The target is a homeobox domain-containing protein from Chytriomycetaceae.

Target sequence: MDSRVTVQDLLPVIDATSSAIPELDLTATGIPGFLSIYAQTRMRIVHAVVDKWNRAIDLFCDLTPPPLPVLMDNGTGAEHVRSIASIHKGHLHYLLKTLTLFEYKAILIIRFHASLIARVNQHGSGDGVSGGGGRGGGGNERHAPFVTRALEQSFSNDQFVSRQERDRLHAITGLSPAQIMVWFTNKRRRVVR

Starting minibinder sequence: MKITKEDVEFFKENGIAIDLFFLLTENDITLEEAAEIFYEKYKKSDDPKEKRLAEILKKILGL

Co-folded model of the target and the binder:
Amino acid sequence: MDSRVTVQDLLPVIDATSSAIPELDLTATGIPGFLSIYAQTRMRIVHAVVDKWNRAIDLFCDLTPPPLPVLMDNGTGAEHVRSIASIHKGHLHYLLKTLTLFEYKAILIIRFHASLIARVNQHGSGDGVSGGGGRGGGGNERHAPFVTRALEQSFSNDQFVSRQERDRLHAITGLSPAQIMVWFTNKRRRVVR
Amino acid sequence: MKITKEDVEFFKENGIAIDLFFLLTENDITLEEAAEIFYEKYKKSDDPKEKRLAEILKKILGL
Repeated sequence: MDSRVTVQDLLPVIDATSSAIPELDLTATGIPGFLSIYAQTRMRIVHAVVDKWNRAIDLFCDLTPPPLPVLMDNGTGAEHVRSIASIHKGHLHYLLKTLTLFEYKAILIIRFHASLIARVNQHGSGDGVSGGGGRGGGGNERHAPFVTRALEQSFSNDQFVSRQERDRLHAITGLSPAQIMVWFTNKRRRVVR
Repeated sequence: MKITKEDVEFFKENGIAIDLFFLLTENDITLEEAAEIFYEKYKKSDDPKEKRLAEILKKILGL
């Protein structure tokens, strides 16, 4: 069954999204090697998503073998095709969303370094740049006891939450990934030493 | 707390921009949160290079 996806199949779509970052912004910061690392990391993200995508296809096909040609009745073949198409649609959407967020994060780094250069050039008035609202981090909100207990239990295992554990806590608590990361950062500050 | 040109060059030469970028791509955090994570890590280091990075991060964060 050739329902799997290759990175090669996706290059036109991937290349269309890659033109969103102006190359001139990279020269404004002078960060050695950043463009190369950006390109390498972008392709690693693509490969990781494609790997998960193909694992989902493989699992579906293993659990739901395609109907034999002689046994194609009651629309079983059409349902199998629709299921494969649904997996493709979901993973393609996830890939494009992930790449868009990745490009935004690259822009944040570029803008951050531009702001450092601006602070150096604003000699004698370094109070004028407050970091565009990103300084000082997120709010410290009170959570329900169940939520606090889940976060505390996870923290006791590892003070630095992994992506997998963050996704698990999100599913359990309903907190956004950002809220979970802020909680862990704030908790580490409280237990320093 | 003044950021100097030397601070920015040291910051760039030691790959902190790349480290921050990786942390941002692997986590759903703000840039300030990523910088705080590296500050906490580096301020406890015995490596002179990492101690100097911590001093620069302290200036950036306004601590």

All structures and outcomes here come from computation, and none has been measured by experiment.

The first variant changes binder phenylalanine 11 to tyrosine and leucine 61 to phenylalanine. Phe11, in helix 1, rests on the target's Phe112 and Leu116, while Leu61 has no steady contact. The binder bearing these changes is predicted to stick less well than the starting design, which remains the template, the best design so far. The pose shifts: Tyr11 moves to target His113, and Phe61 meets target Phe112, which binder Leu20 no longer touches. The added hydroxyl may suit this oily patch poorly, or Phe61 may displace useful packing.

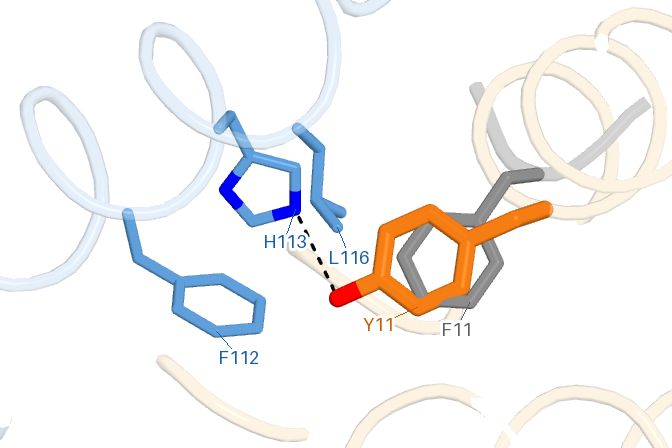
Phenylalanine 11 to tyrosine, with the old side chain gray, the new one orange, and target Phe112, His113 and Leu116 blue. Here and below, any dashes link polar atoms that lie close in one sampled model; a bond that most other predictions lack is treated as absent in the text.

The next variant changes leucine 31 to phenylalanine and glycine 62 to aspartate. Leu31, in helix 3, touches target Phe112, and the loop residue Gly62 has no steady partner. In the prediction, the pair leaves the binder much weaker. No reliable pose emerges, so the contacts offer no explanation, though a ring may be too bulky at 31 or the end of the chain may need glycine's flexibility.

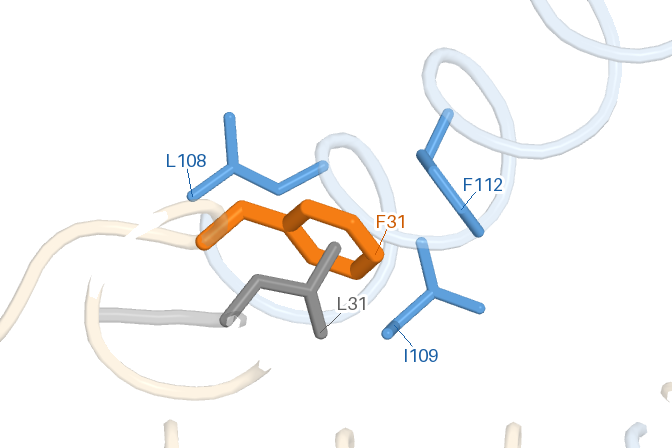
Leucine 31 to phenylalanine, beside target Leu108, Ile109 and Phe112.

Another variant changes lysine 12 to isoleucine and glutamate 32 to aspartate. Lys12, in helix 1, lies against target Gly30 and His113, while Glu32 makes no lasting contact. Predicted affinity after these changes is reduced. In a shifted pose, Ile12 keeps His113 and trades Gly30 for Pro32, and Asp32 stays unengaged. Lysine's long, polar-tipped chain may suit this target loop better, though both new residues are also poorer helix formers.

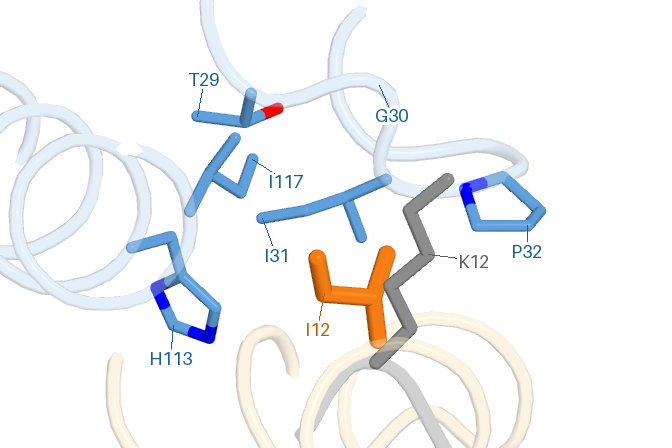
Lysine 12 to isoleucine, near target Gly30, Pro32 and His113.

Isoleucine 18 to tryptophan comes with leucine 31 to isoleucine. Ile18, in helix 2, contacts target Ile37, and Leu31 contacts target Phe112. If these changes are made, binding is likely to be poorer. Trp18 keeps its partner and Ile31 adds target Ile109, but binder Phe22 loses target Ile37. The large indole may crowd its neighbor one helical turn away.

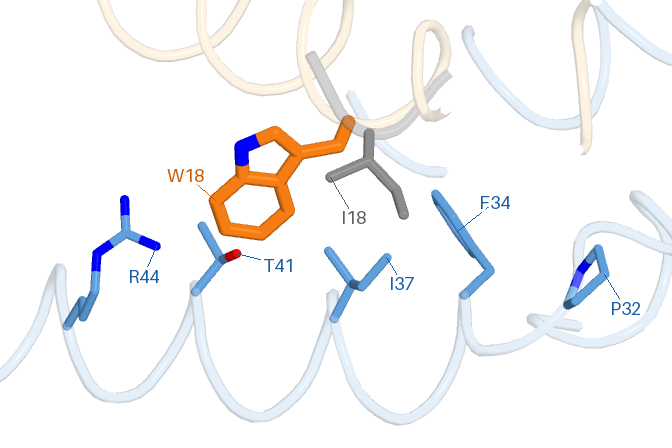
Isoleucine 18 to tryptophan, with target Phe34, Ile37 and Thr41.

Isoleucine 18 to leucine is paired with asparagine 27 to leucine. Ile18 sits on target Ile37, while Asn27, in the loop after helix 2, makes a backbone hydrogen bond with target Lys105. Computed against the template, the outcome is negative for binding. The binder repositions, with Leu18 adding target Gly33 and Phe34, Leu27 meeting target Ala178, and binder Asp19 pairing with target Arg189. These gains may not repay the lost hydrogen bond to Lys105.

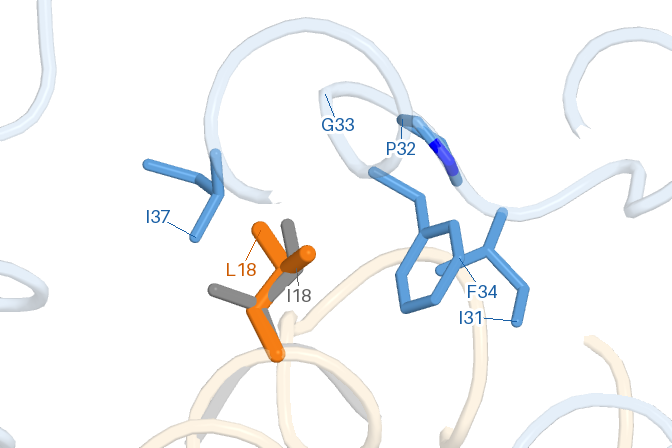
Isoleucine 18 to leucine, with the old binder laid onto the new pose beside target Gly33, Phe34 and Ile37.

Next come asparagine 14 to methionine, in helix 1, and lysine 41 to glutamate, in helix 3. Neither old residue touches the target steadily. With both changes, this is likely a better binder, and it becomes the template. The pose shifts so that Met14 makes a backbone hydrogen bond with target Arg189 and Glu41 lies against target Gln179 and Val182. Binder Asp19 also forms a salt bridge with Arg189. Replacing a positive charge with a negative one plausibly suits this arginine-rich region, but neither change can be credited alone.

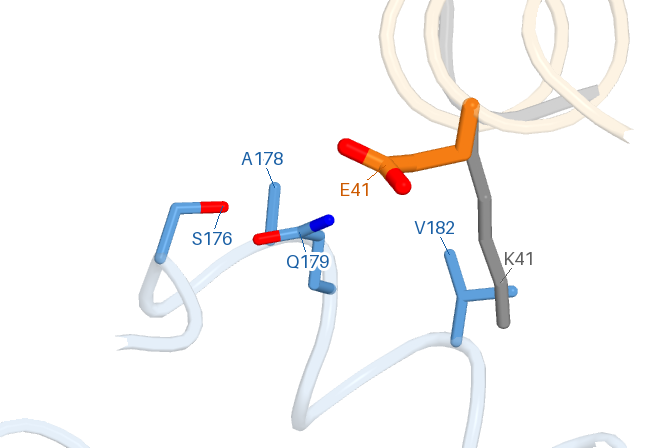
Lysine 41 to glutamate, with the old binder laid onto the new pose near target Ala178, Gln179 and Val182.

The following variant changes phenylalanine 22 to arginine and isoleucine 60 to tryptophan. Phe22, in helix 2, touches target Ile37, Phe160 and Arg188, and Ile60, in helix 4, touches target Phe112 and Leu116. This binder is predicted to stick about as well as the template, which is kept. Arg22 forms a salt bridge with target Asp158 and hydrogen bonds with Gln40 and the backbone of Phe160 and Val161. Trp60 adds target Ser115 and Arg119. However, the pose moves and binder Asp19 loses its salt bridge, so gains and losses may cancel.

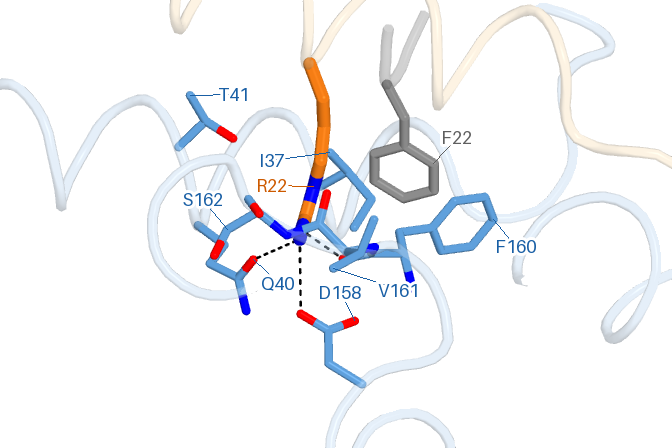
Phenylalanine 22 to arginine, among target Ile37, Gln40, Asp158, Phe160 and Val161.

Glutamate 6 to leucine is combined with glutamate 41 to tyrosine. Glu6, in helix 1, has no steady partner, and Glu41 meets target Gln179 and Val182. The changes leave an equally good binder in the model, and are not adopted. Leu6 only grazes target Val129, while Tyr41 keeps both contacts and hydrogen bonds to target Arg142. A negative charge at 41 therefore seems dispensable.

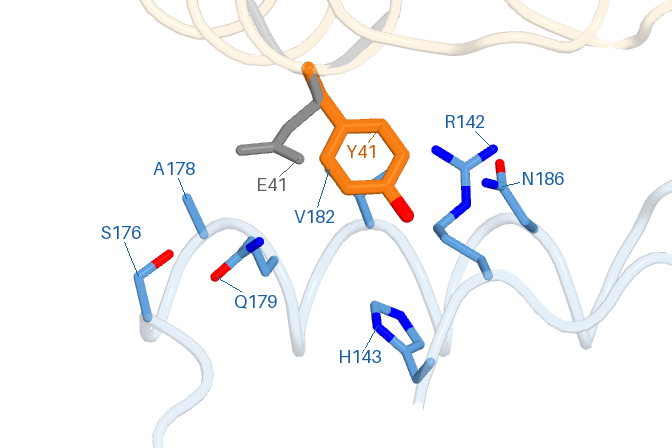
Glutamate 41 to tyrosine, near target Arg142, Gln179 and Val182.

Within helix 2, a variant changes phenylalanine 22 to tyrosine and threonine 25 to glycine. Phe22 contacts target Ile37, Phe160 and Arg188, and Thr25 contacts target Phe102. Predicted affinity is sharply reduced, and no trustworthy pose is found. Glycine is a plausible cause, since it removes a packing side chain and destabilizes helices, but the tyrosine may contribute.

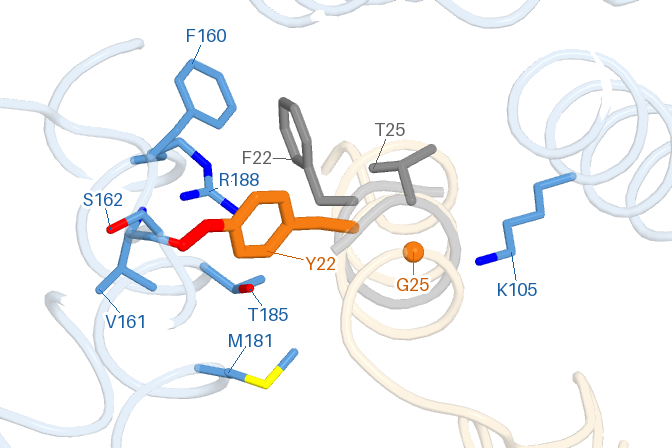
Phenylalanine 22 to tyrosine and threonine 25 to glycine, with target Lys105, Phe160 and Arg188.

In the same helix, isoleucine 18 to asparagine accompanies phenylalanine 21 to serine. Ile18 covers target Phe34 and Ile37, while Phe21 sits among target Phe34, Tyr38, Phe102, Lys105, Ala106 and Ile109. With these changes, binding is likely to be far poorer. The model cannot place the binder with confidence. Small polar side chains probably leave this hydrophobic pocket unfilled.

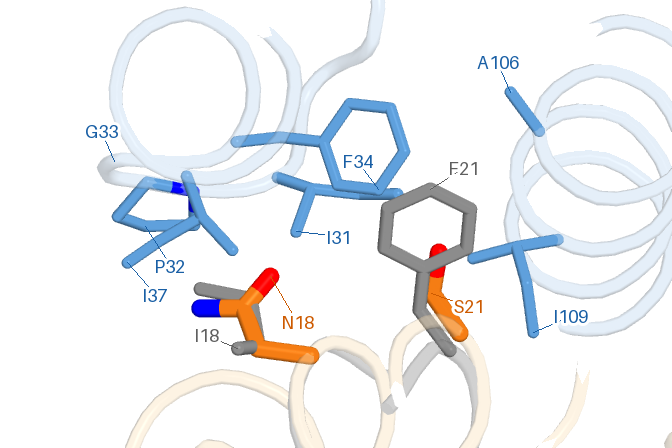
Phenylalanine 21 to serine and isoleucine 18 to asparagine, laid onto the earlier pose near target Phe34, Ile37, Ala106 and Ile109.

A further variant changes lysine 5 to proline and glutamate 41 to leucine. Lys5, early in helix 1, brushes target Val120, and Glu41 touches target Gln179 and Val182. The computed outcome against the template is negative for binding. Pro5 settles on Val120 and Leu41 keeps only Val182, while the altered pose takes binder Phe22 off target Phe160 and Arg188. Leucine may be ill suited to a partly polar site, or proline may disturb the helix.

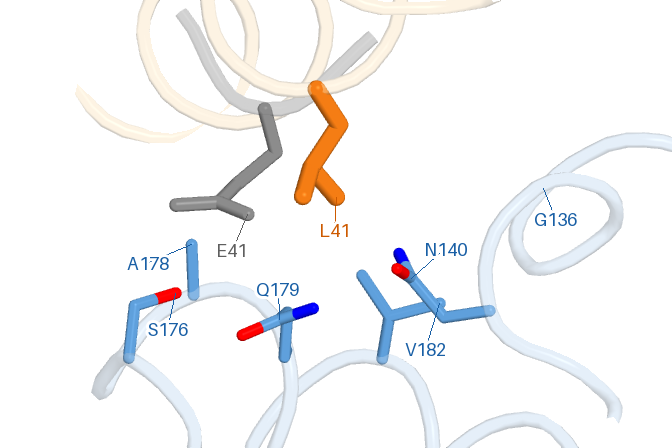
Glutamate 41 to leucine, beside target Ala178, Gln179 and Val182.

Glutamate 41 to leucine returns, now with tyrosine 42 to isoleucine. Next to Glu41 and its contacts with target Gln179 and Val182, Tyr42 hydrogen bonds to target Asn186. The result is likely a far poorer binder than the template. Leu41 again keeps only Val182, Ile42 has no steady contact, and the pose shifts. The steeper drop than in the previous variant suggests that the tyrosine matters here, perhaps through its hydroxyl.

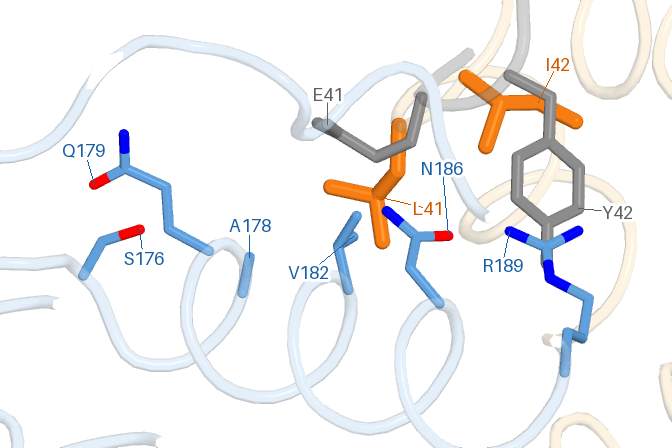
Glutamate 41 to leucine and tyrosine 42 to isoleucine, near target Gln179, Val182 and Asn186.

Back in helix 2, the changes are aspartate 19 to serine and leucine 20 to tryptophan. Asp19 touches target Thr185 and pairs with Arg189, while Leu20 rests on target Phe112. This binder is predicted to stick far less well than the template, and it has no dependable pose. The salt bridge was lost earlier without a net penalty, so tryptophan's bulk is the likelier, though unproven, cause.

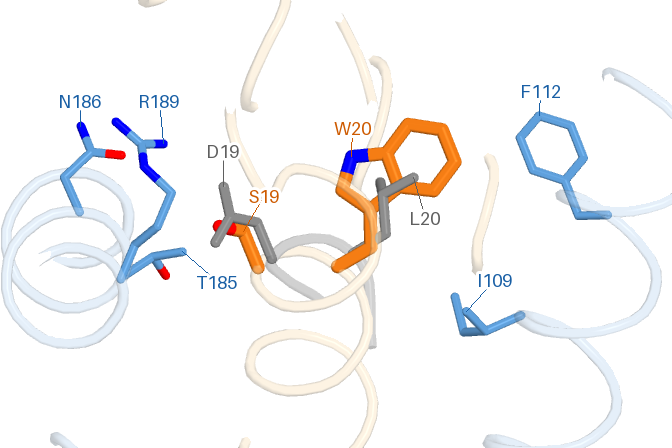
Aspartate 19 to serine and leucine 20 to tryptophan, with target Phe112, Thr185 and Arg189.

Alanine 17 to leucine is tried with phenylalanine 22 to glutamine, also in helix 2. Ala17 touches only target Ile31, and Phe22 touches target Ile37, Phe160 and Arg188. Together they leave a stronger predicted binder, which becomes the template. Leu17 reaches Ile31, Phe112 and His113, while Gln22 keeps only Ile37. Binder Phe11 regains target Phe112, and binder Lys12 hydrogen bonds to the backbone of target Gly30. Leucine probably fills space that alanine left empty, although the glutamine's share cannot be separated.

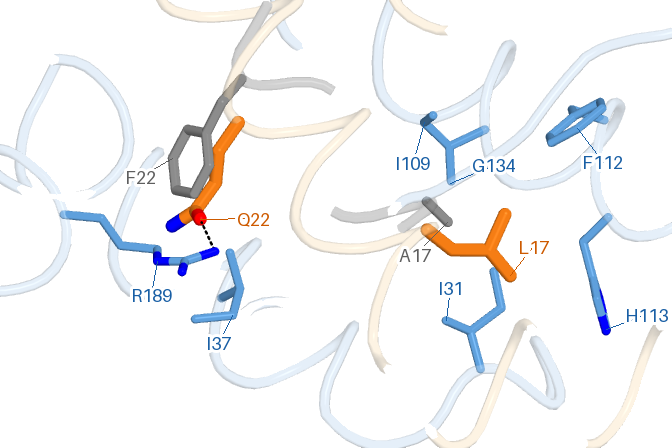
Phenylalanine 22 to glutamine and alanine 17 to leucine, with target Ile31, Ile37, Phe112 and His113.

The next variant changes isoleucine 3 to glutamate and phenylalanine 38 to glutamate. Ile3, in the opening loop, lies on target Arg119, and Phe38, in helix 3, lies on target Val182. Predicted affinity is essentially unchanged, so the template stays. In a shifted pose, Glu3 forms a salt bridge with Arg119, Glu38 has no steady contact, and binder Asp19 parts from target Arg189. The new charge pair may simply offset the losses.

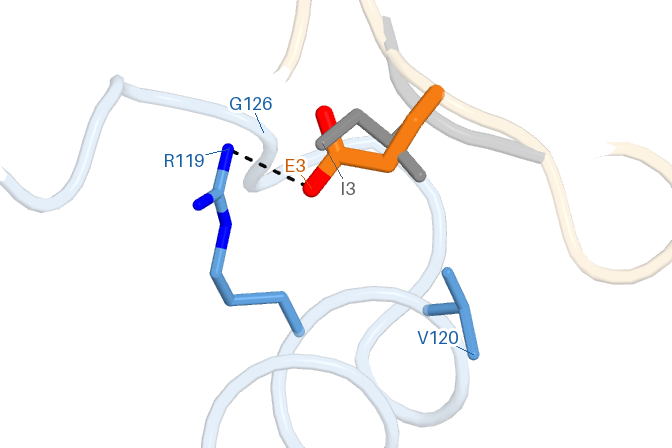
Isoleucine 3 to glutamate, with the old binder laid onto the new pose near target Arg119 and Val120.

Isoleucine 16 to methionine comes with glutamate 41 to aspartate. Ile16, in helix 2, has no steady partner, while Glu41 meets target Gln179 and Val182. If these changes are made, binding is likely to be comparable, and the template is retained. Met16 remains unengaged. As the pose shifts, Asp41 keeps Val182 and gains a hydrogen bond to target Asn186 and a salt bridge with Arg190. Such bonds may be worth little where water competes for them.

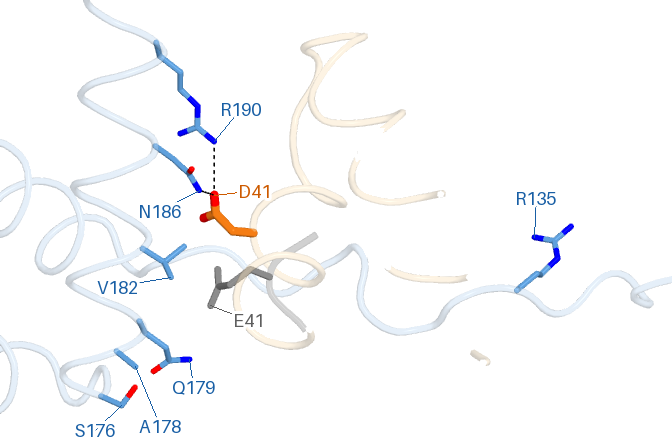
Glutamate 41 to aspartate, near target Val182, Asn186 and Arg190.

Another variant changes glycine 15 to histidine and glutamate 41 to histidine. The loop residue Gly15 has no steady contact, and Glu41 touches target Gln179 and Val182. Computed against the template, the outcome is flat for binding, and neither change is kept. His15 skims target Pro32 and Val192, and His41 holds Val182 in a shifted pose. Both positions seem to have room for a polar ring without gaining from it.

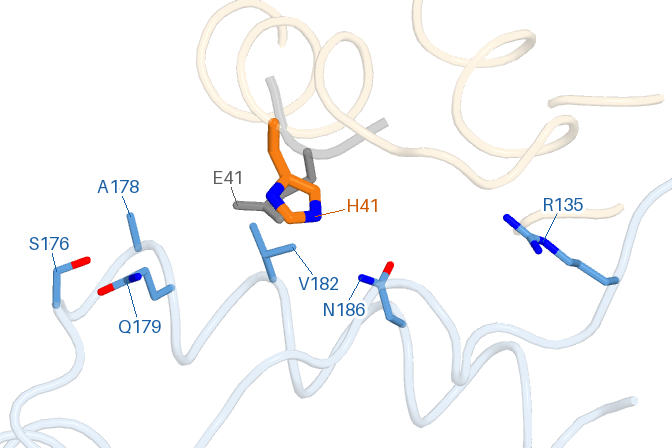
Glutamate 41 to histidine, beside target Gln179, Val182 and Asn186.

Isoleucine 3 to valine is paired with glutamate 41 to serine. Ile3 contacts target Arg119, and Glu41 contacts target Gln179 and Val182. This binder is likely on par with the template, which stands. The pose shifts, with Val3 only brushing target Arg119 and Val120, and Ser41 still touching Val182. Neither position appears to need a large side chain.

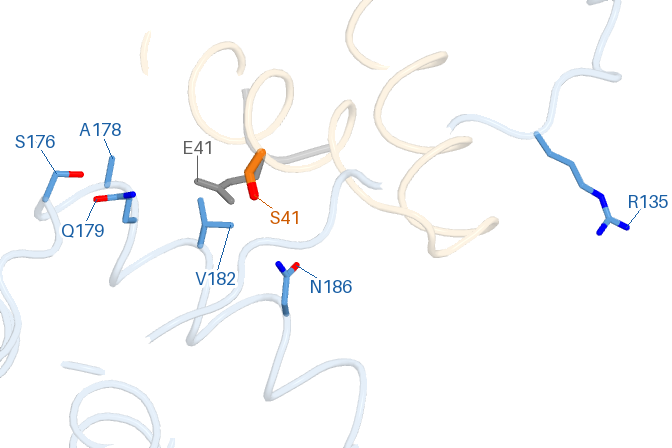
Glutamate 41 to serine, near target Gln179, Val182 and Asn186.

The best design overall carries asparagine 14 to methionine, alanine 17 to leucine, phenylalanine 22 to glutamine and lysine 41 to glutamate. It is predicted to bind far better than the starting design, with a confidently modelled interface.

Final sequence: MKITKEDVEFFKEMGILIDLFQLLTENDITLEEAAEIFYEEYKKSDDPKEKRLAEILKKILGL

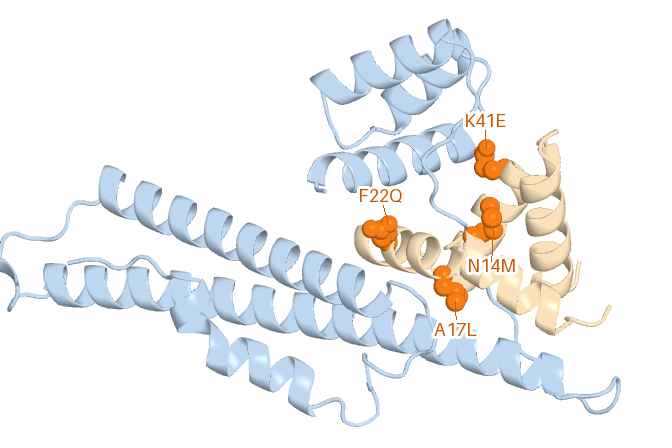
The whole final complex, with the target pale blue, the binder pale orange and the side chains that differ from the start as orange spheres.

For this target, the predictions favor a hydrophobic core built on binder helix 2. Phe21 fills the pocket around target Phe34, Tyr38, Phe102 and Ile109, flanked by binder Ile18, Leu24 and Thr25. Medium-sized aliphatic side chains at binder positions 17, 20, 31 and 60 join Phe11 in covering target Phe112 and its neighbors. Around this core, binder Lys12 hydrogen bonds to the target's Gly30 backbone, Leu24 and Asn27 make backbone hydrogen bonds with target Lys105, and Asp19 pairs with target Arg189.

The edges are more forgiving in the models. Binder position 3 accepts an aliphatic or acidic residue, 22 accepts glutamine or arginine, and 41 accepts varied acidic or neutral polar side chains against target Val182. Extra polar bonds at these positions come with no clear predicted gain. Because every variant carries two changes, the cautions are provisional, but the predictions argue against small polar residues at 18 and 21, bulky rings at 18, 20 and 31, glycine at 25, leucine at 41, and giving up Tyr42.